# Minibinder design review: L-2-amino-thiazoline-4-carboxylic acid hydrolase

The target is L-2-amino-thiazoline-4-carboxylic acid hydrolase from Desulfobacterales.

Target sequence: MEQAIPIEECAKQRLQVLVYAFTLFTKNLMEEGVDREKVKRASDKVWTIMGGLAAEQMKPLFGESITIASLEQVGAIAEQVHGIEVKRETSESGIRTEFIECPWQKATTELNVPKDWRFCATGHVAFTETLFKGLNPKSSYKLTKAMPDGDQICEGITSV

Starting minibinder: SFFESLAKEIRESAIKALKKVPPNSLKAKYLEFIIELLDSDDEDDRKIGIPYYFFFLFFFFFN

In silico complex, binder last:
């Protein structure tokens, strides 16, 4: 029993299995001719609910009054949990986040999912906007660049 | 068909799970959404409900 994988590696592997299996399920739905807009709306609704759950989990850690600096930390935690590598910088417009590595983008690319069947851009916004607004109703989040749209990176702008 | 049998079993499992979560919680809203999809007369809705139920299980069992 000395061949156990470290807890961090187990978490990474569980995330990869989940992302790939779900990406394949979504691809197969589309190949079977399931209505694209129904799949997209379901994806966005699920990610909205997940964003709300994340906000509930984070609220005890940061209290009731959330600043822009706190939202930066919240974003960092969410990115760590989802295996997303980022570069982040503060500017006059708030926080600019550059998404370098994303398991969902990797899976859709590796599994040859057509761009029209990729809902990660709107799902990402649904999750992140709901999370940030759940912690600070005055916050706003926009995705200004998206790899499914042909950009080299995904880029988000957070403001209060 | 096996699809219809699976959808029926998943619907029953989701209803049982709904009884075990706090009322009006976000987990309950998720499960209610899945049940709504699996109860739909639209085959596309039922097909969508299946993988999203498994997503719920993986996220909350293995997270």
């Amino acid at each position: 029993m000395e061949q156990a994988i470290p807890i961090e590696e187990c978490a990474k592997q569980r995330l990869q299995v989940l992302v790939y299996a779900f990406t394949l399920f979504t691809k197969n739905l589309m190949e079977e001719g399931v209505d694209r807009e129904k799949v997209k709306r379901a994806s966005d609704k699920v990610w909205t609910i997940m964003g709300g759950l994340a906000a509930e989990q984070m609220k005890p850690l940061f209290g009731e009054s959330i600043t822009i600096a706190s939202l930066e930390q919240v974003g960092a935690i969410a990115e760590q949990v989802h295996g997303i590598e980022v570069k982040r910088e503060t500017s006059e417009s708030g926080i600019r986040t550059e998404f370098i590595e994303c398991p969902w983008q990797k899976a859709t690319t590796e599994l040859n999912v057509p761009k029209d069947w990729r809902f990660c851009a709107t799902g990402h916004v649904a999750f992140t906007e709901t999370l940030f607004k759940g912690l600070n109703p005055k916050s706003s989040y926009k995705l200004t660049k998206a790899m499914p749209d042909g950009d080299q990176i995904c880029e988000g702008i957070t403001s209060v | 068909s096996f699809f219809e049998s699976l959808a029926k079993e998943i619907r029953e499992s989701a209803i049982k799970a709904l009884k075990k979560v706090p009322p009006n919680s976000l987990k309950a809203k998720y499960l209610e959404f899945i049940i709504e999809l699996l109860d739909s007369d639209d085959e596309d809705d039922r097909k969508i409900g299946i993988p999203y139920y498994f997503f719920f299980l993986f996220f909350f069992f293995f997270n």

All structures here are modeled, and all effects on binding are computed estimates that no experiment has tested.

## The binder's third helix and its neighbors

By the model's reckoning, the P51Y+F58L mutant is a stronger binder than the starting design. In the binder's third helix, P51 touches only target F25. Tyrosine keeps that contact, reaches target N28, L29 and E32, and hydrogen-bonds to E32, while binder Y52 gains a hydrogen bond to target T26. Position 58 trades target L18 for F25. A ring with a polar tip plausibly suits a hydrophobic patch bordered by a carboxylate, though either edit may contribute. Both are carried forward.

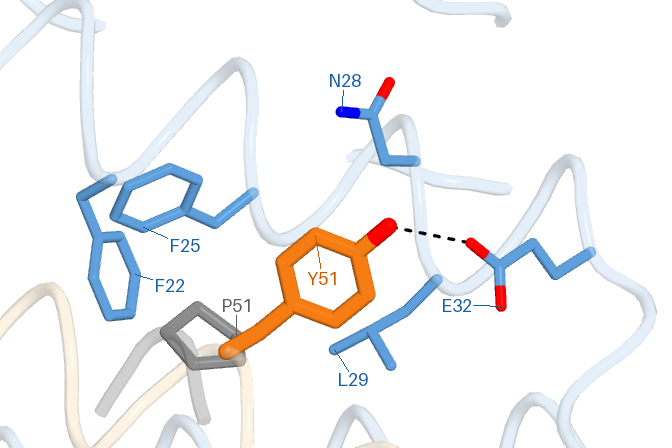
P51Y beside target F25, N28, L29 and E32, with the old side chain gray, the new one orange and target residues blue. In every panel, a dashed line is a polar contact in that particular model; the discussion ignores those that don't recur across predictions.

Next comes L26I+Y51F, which is predicted to hurt binding badly relative to the best design so far. Binder L26, in the second helix, lies against target I49, G52, L53 and E56, and binder Y51 offers its hydroxyl to target E32. Isoleucine branches closer to the backbone, and phenylalanine lacks that hydroxyl. The mutant cannot be placed reliably on the target, so these are only possible causes.

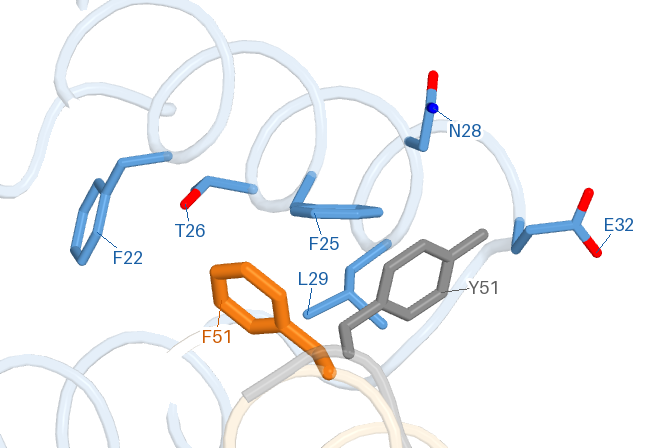
Y51F with target F25, N28, L29 and E32.

L58G+F59L is a large computed loss for binding. Binder L58 rests on target F25, and binder F59 spans target L18, M50 and L53. No dependable binding mode emerges for the mutant. Both edits remove hydrophobic surface, and glycine may also loosen the third helix.

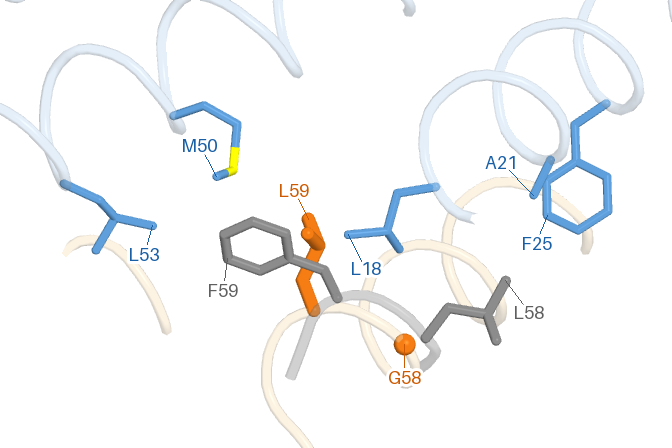
L58G+F59L among target L18, A21, F25, M50 and L53.

L26K+D44N+F55L is expected to weaken the complex greatly. It puts a charge at the binder's contact with target I49 and L53, removes one beside target V34 and D35, and shrinks the side chain covering target L18, F22, F25 and V46. Losing a ring among the target's aromatics could be costly, but the mutant's placement is too uncertain to show it.

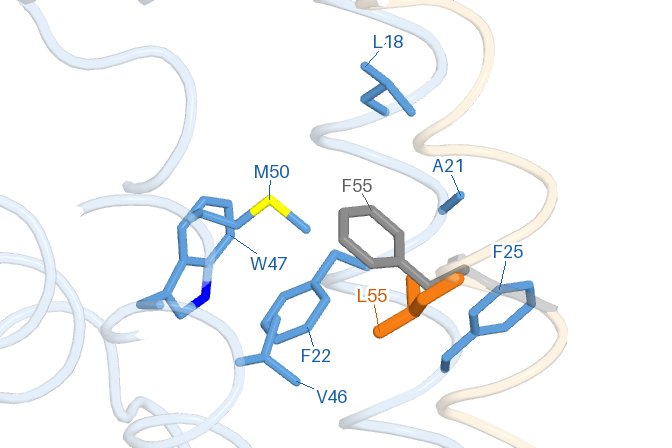
F55L laid onto the earlier design's pose, near target L18, F22, F25 and V46.

The model rates Y51F+Y52F+F62P a weaker binder than the best design so far. Both phenylalanines keep much of their packing, but the hydrogen bonds to target E32 and T26 disappear with the hydroxyls. In the binder's tail, F62 touches target R14, V17 and L18 and makes a backbone hydrogen bond to R14, whereas proline holds no lasting contact. Binder F54 and L58 also leave target F25. Any of these losses could matter.

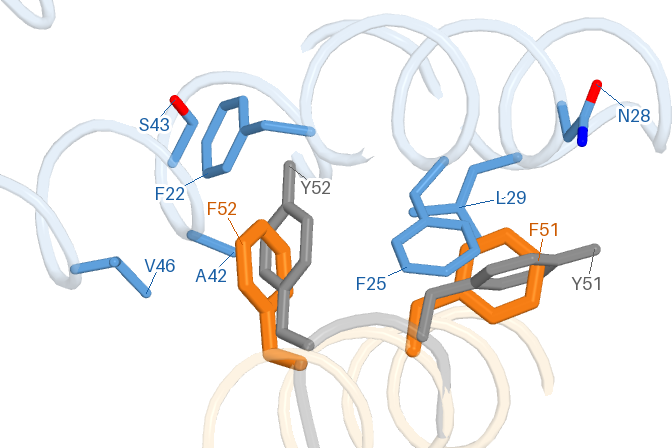
Y51F+Y52F with target F22, F25, L29, A42, S43 and V46.

Consider F33K+F62W. It sharply reduces predicted binding and leaves the binder's position unresolved. Binder F33, in the second helix, sits against target A42 and K45, where a lysine might be repelled by K45. Tryptophan may also be too bulky for the tail's site at target R14, V17 and L18.

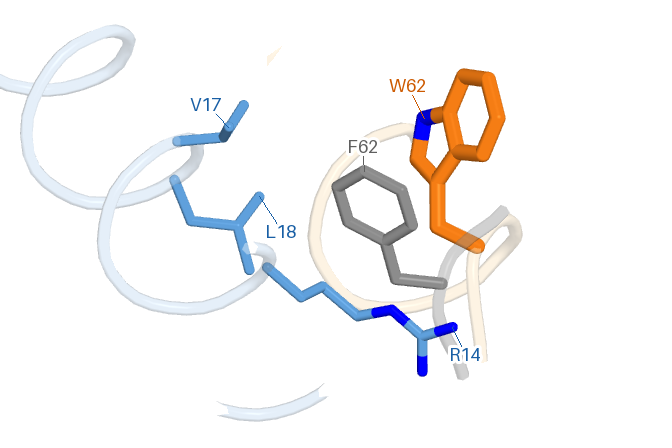
F62W beside target R14, V17 and L18.

D44L+Y52Q is a heavy loss for modeled binding, with no trustworthy structure of the complex. Binder D44 hydrogen-bonds to the backbone of target D35, which a leucine side chain cannot do. Binder Y52 fits among target F22, L29, A42, S43 and V46 while bonding to T26. Glutamine can hydrogen-bond too, but probably fills this largely nonpolar site poorly.

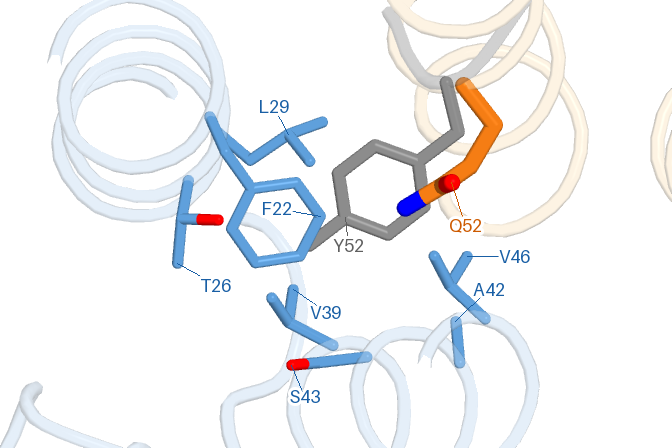
Y52Q laid onto the earlier design's pose, among target F22, T26, L29, A42 and V46.

## The rims at target E56, R14 and K38

L26P+F62H is expected to strengthen the complex. Binder P26 keeps target L53 and E56 but gives up I49 and G52, and binder K29 picks up the I49 contact. In the tail, H62 hydrogen-bonds to target R14 without the phenylalanine's wider packing. Proline may adjust the second helix, and a polar ring may suit the tail, but the contacts do not clearly explain the gain. Both edits join the best design so far.

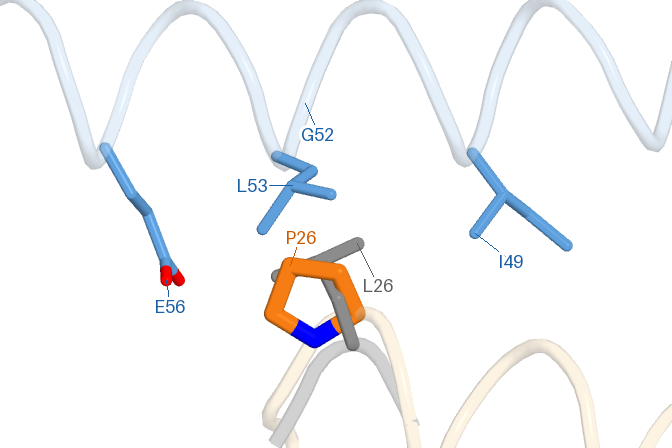
L26P with target I49, G52, L53 and E56.

As modeled, P26L+D42L is a far weaker binder than the best design so far, and it finds no settled position on the target. Binder D42, in the loop before the third helix, forms a salt bridge with target K38 that leucine cannot replace. Earlier designs accommodate L26, so D42L is the likelier cause, although it is not tested alone.

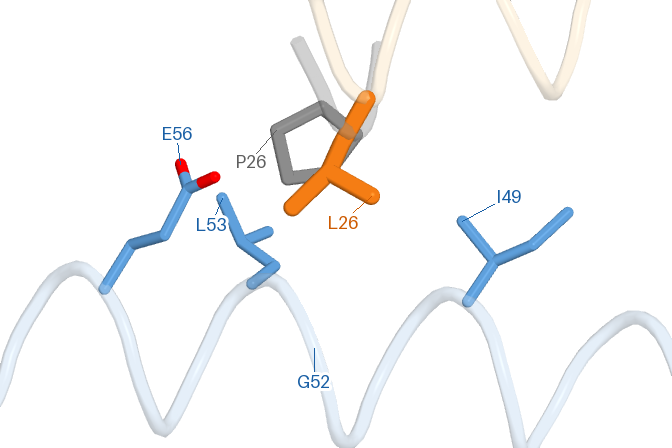
P26L with target I49, G52, L53 and E56.

## Target E32 and the patch around M50

Turning to K47G+Y51K, the prediction is that it severely hurts binding. Binder K47 forms a salt bridge with target E32 and touches V34. Glycine removes that side chain and favors a helix less. Lysine at 51 might pair with target E32 instead, but it sacrifices the tyrosine ring, and the modeled arrangement is too doubtful to read new contacts from.

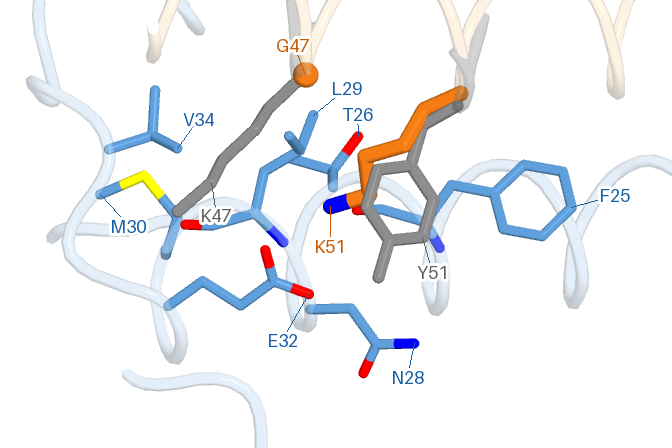
K47G+Y51K laid onto the earlier design's pose, near target F25, L29, E32 and V34.

Y51K+L58F is a large predicted loss for binding. Here binder K51 does form a salt bridge with target E32 and still touches F25 and L29, though not N28. Binder F58 adds target V17 and A21 to its F25 contact, while binder H62 loses its hydrogen bond to target R14. The new contacts apparently fail to compensate for what is given up, but the size of the drop is unexplained.

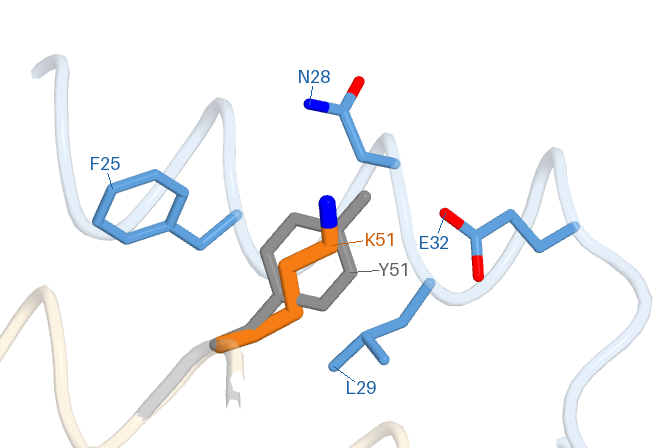
Y51K beside target F25, N28, L29 and E32.

K47R+F60A is expected to weaken the complex. Arginine reproduces the lysine's salt bridge to target E32 and its contact with V34. Alanine loses the hold that binder F60 has on target M50 and L53. Binder Y30 and F59 also lose contacts on that patch, and the H62 hydrogen bond to target R14 goes. The missing ring is the more plausible cause.

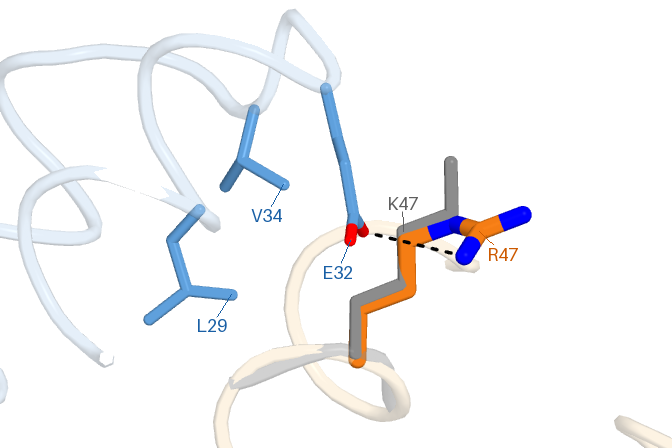
K47R with target L29, E32 and V34.

By the model's estimate, Y51Q+F59L binds more weakly than the best design so far. Binder Q51 retains target F25 and L29 but neither N28 nor the bond to E32. Binder L59 reaches only target M50, dropping L18 and L53, and binder Y52 loses its bond to target T26. Both replacements seem to cover their sites less well than the aromatic rings.

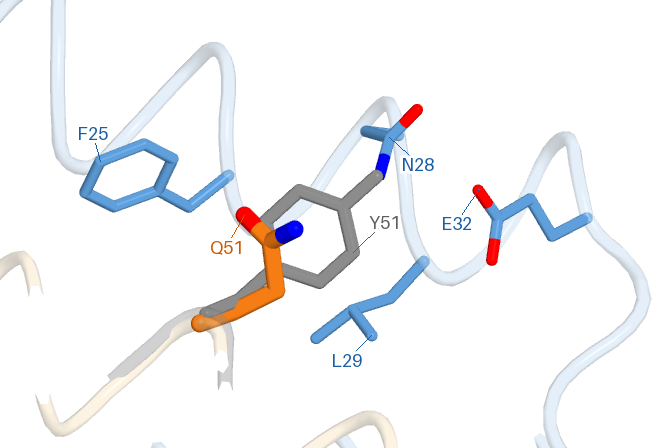
Y51Q beside target F25, N28, L29 and E32.

## The binder's second helix and the adjoining third-helix face

Take P26S+L38T+F59Y, which helps predicted binding. Where proline only rests against target L53 and E56, binder S26 hydrogen-bonds to the L53 backbone and engages E56 through both side chain and backbone. Binder position 38 has no persistent target contact before or after. Binder Y59 keeps target L18 and M50 but leaves L53, and binder Y51 and Y52 lose a little packing. Serine's new bonds are the most evident explanation, though no mutant isolates them. All three edits are carried forward.

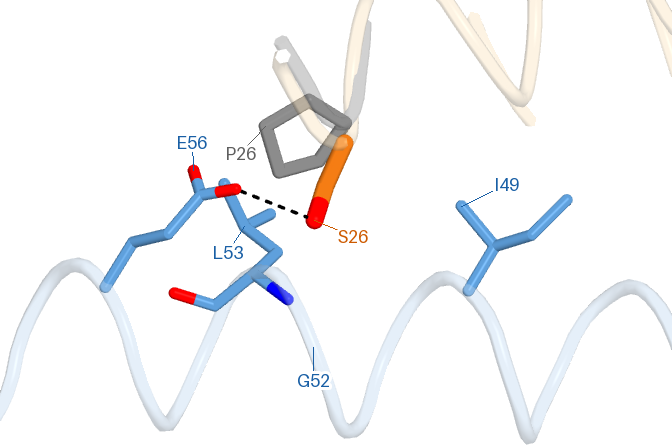
P26S with target I49, G52, L53 and E56.

F33I+D44E+H62I is a major loss for computed binding. Binder position 33 keeps target K45 but exchanges A42 for I49. Binder E44 preserves the aspartate's contacts and adds a salt bridge to target K38. Binder I62 moves from target R14 to L18, and binder F55 loses target W47. These shifts may reflect a poorer overall fit, yet they hardly account for so large a fall.

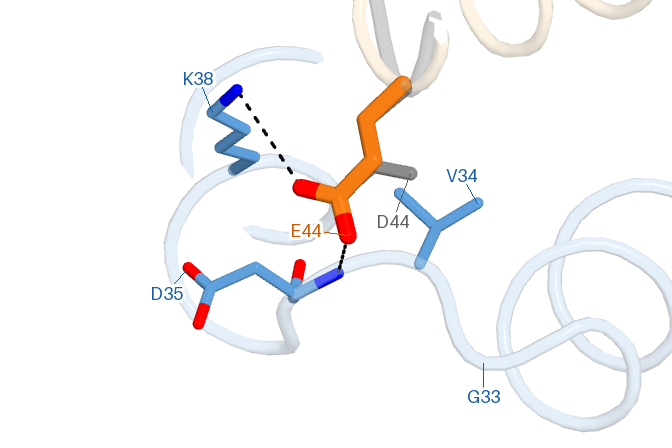
D44E near target G33, V34, D35 and K38.

F3Y+F33L is expected to leave the complex about as strong as before. In the binder's first helix, F3 only grazes target E32, whereas tyrosine hydrogen-bonds to it. Binder L33 trades target A42 for I49 while keeping K45, and binder D45 loses its salt bridge to target K38. Gains and losses may cancel, or each may matter little. Neither edit is kept.

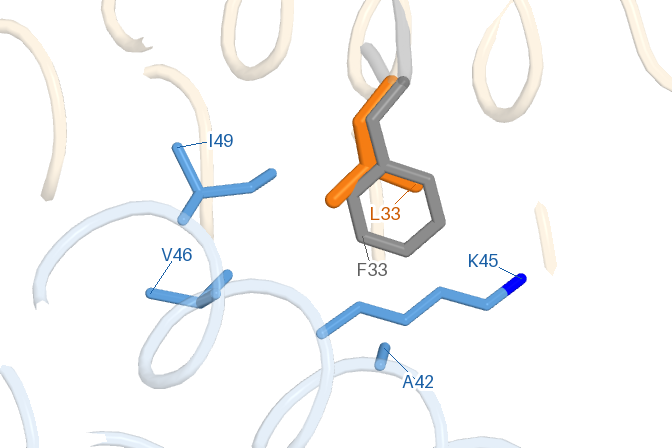
F33L among target A42, K45, V46 and I49.

The model makes F33M+L58Y+H62A a weaker binder than the best design so far. Binder M33 touches only target K45, and binder A62 scarcely reaches target R14. Binder Y58 extends from target F25 to V17 and A21. As with phenylalanine at 58, the wider contact comes without a net benefit, perhaps because the accompanying edits cost more.

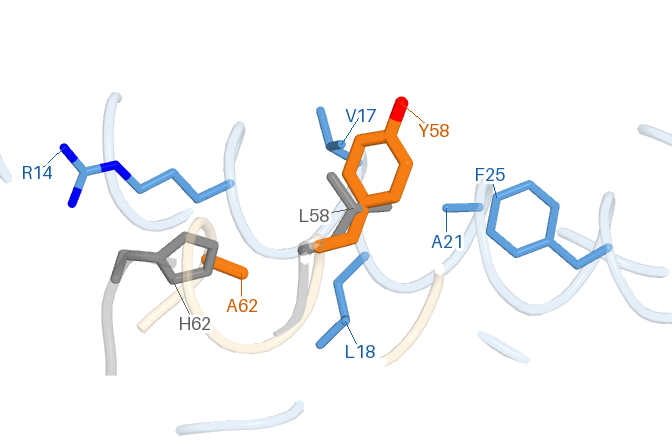
L58Y+H62A with target R14, V17, L18, A21 and F25.

Now consider I48L+F60W, which hurts modeled binding. Binder L48 keeps target L29, V34, K38 and V39 and adds A42, while binder W60 meets target M50 and L53 as phenylalanine does. The contacts do not explain the decline, though altered branching or extra bulk may fit less comfortably.

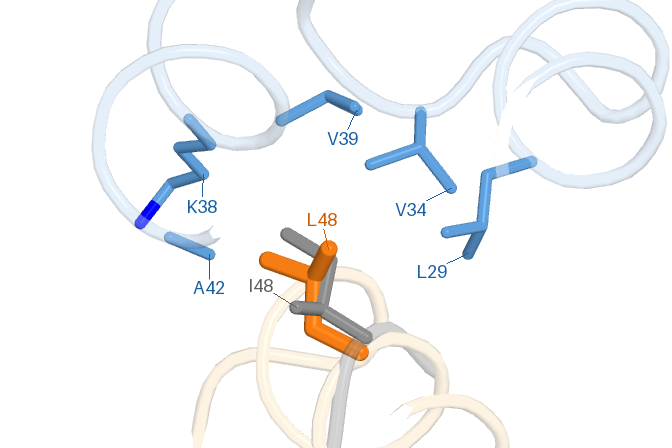
I48L among target L29, V34, K38, V39 and A42.

## The whole interface

The best design overall carries L26S+L38T+P51Y+F58L+F59Y+F62H relative to the start. It is predicted to bind far better than the starting design, and its interface is modeled with confidence.

Final sequence: SFFESLAKEIRESAIKALKKVPPNSSKAKYLEFIIELTDSDDEDDRKIGIYYYFFFLLYFFHN

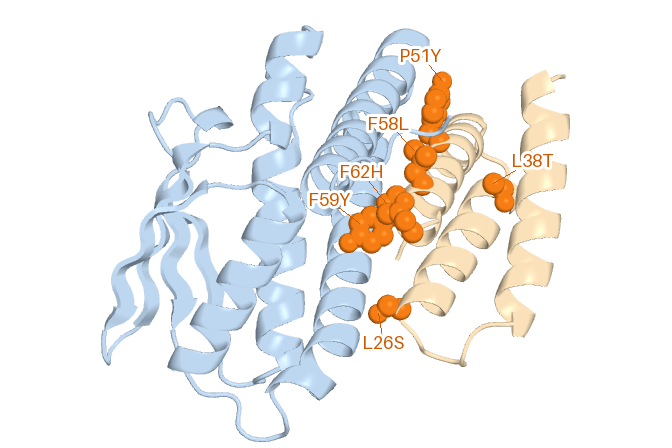
The final complex, with the target pale blue, the binder pale orange and side chains that differ from the start as orange spheres.

The predictions favor an aromatic-rich third helix laid across target L18, F22, F25, L29, V46, M50 and L53. On the binder, that means I48, tyrosines at 51 and 52, F55, L58, an aromatic ring at 59, and F60, supported by Y30 and F33 from the second helix. Binder Y51 combines hydrophobic packing with a hydrogen bond to target E32, and every mutant replacing it with phenylalanine, lysine or glutamine fares worse.

Around this core, the models prefer polar binder residues: serine at 26 for target E56 and the L53 backbone, aspartates at 42 and 44 for target K38 and the D35 backbone, lysine at 47 for target E32, and histidine at 62 beside target R14.

The predictions argue against shrinking the third helix's rings at 51, 52, 55, 59 and 60, putting glycine in that helix, or making the binder's acidic positions 42 and 44 hydrophobic. An added salt bridge or a larger side chain does not reliably improve predicted binding. Every mutant combines edits, so each preference at a single position remains an inference.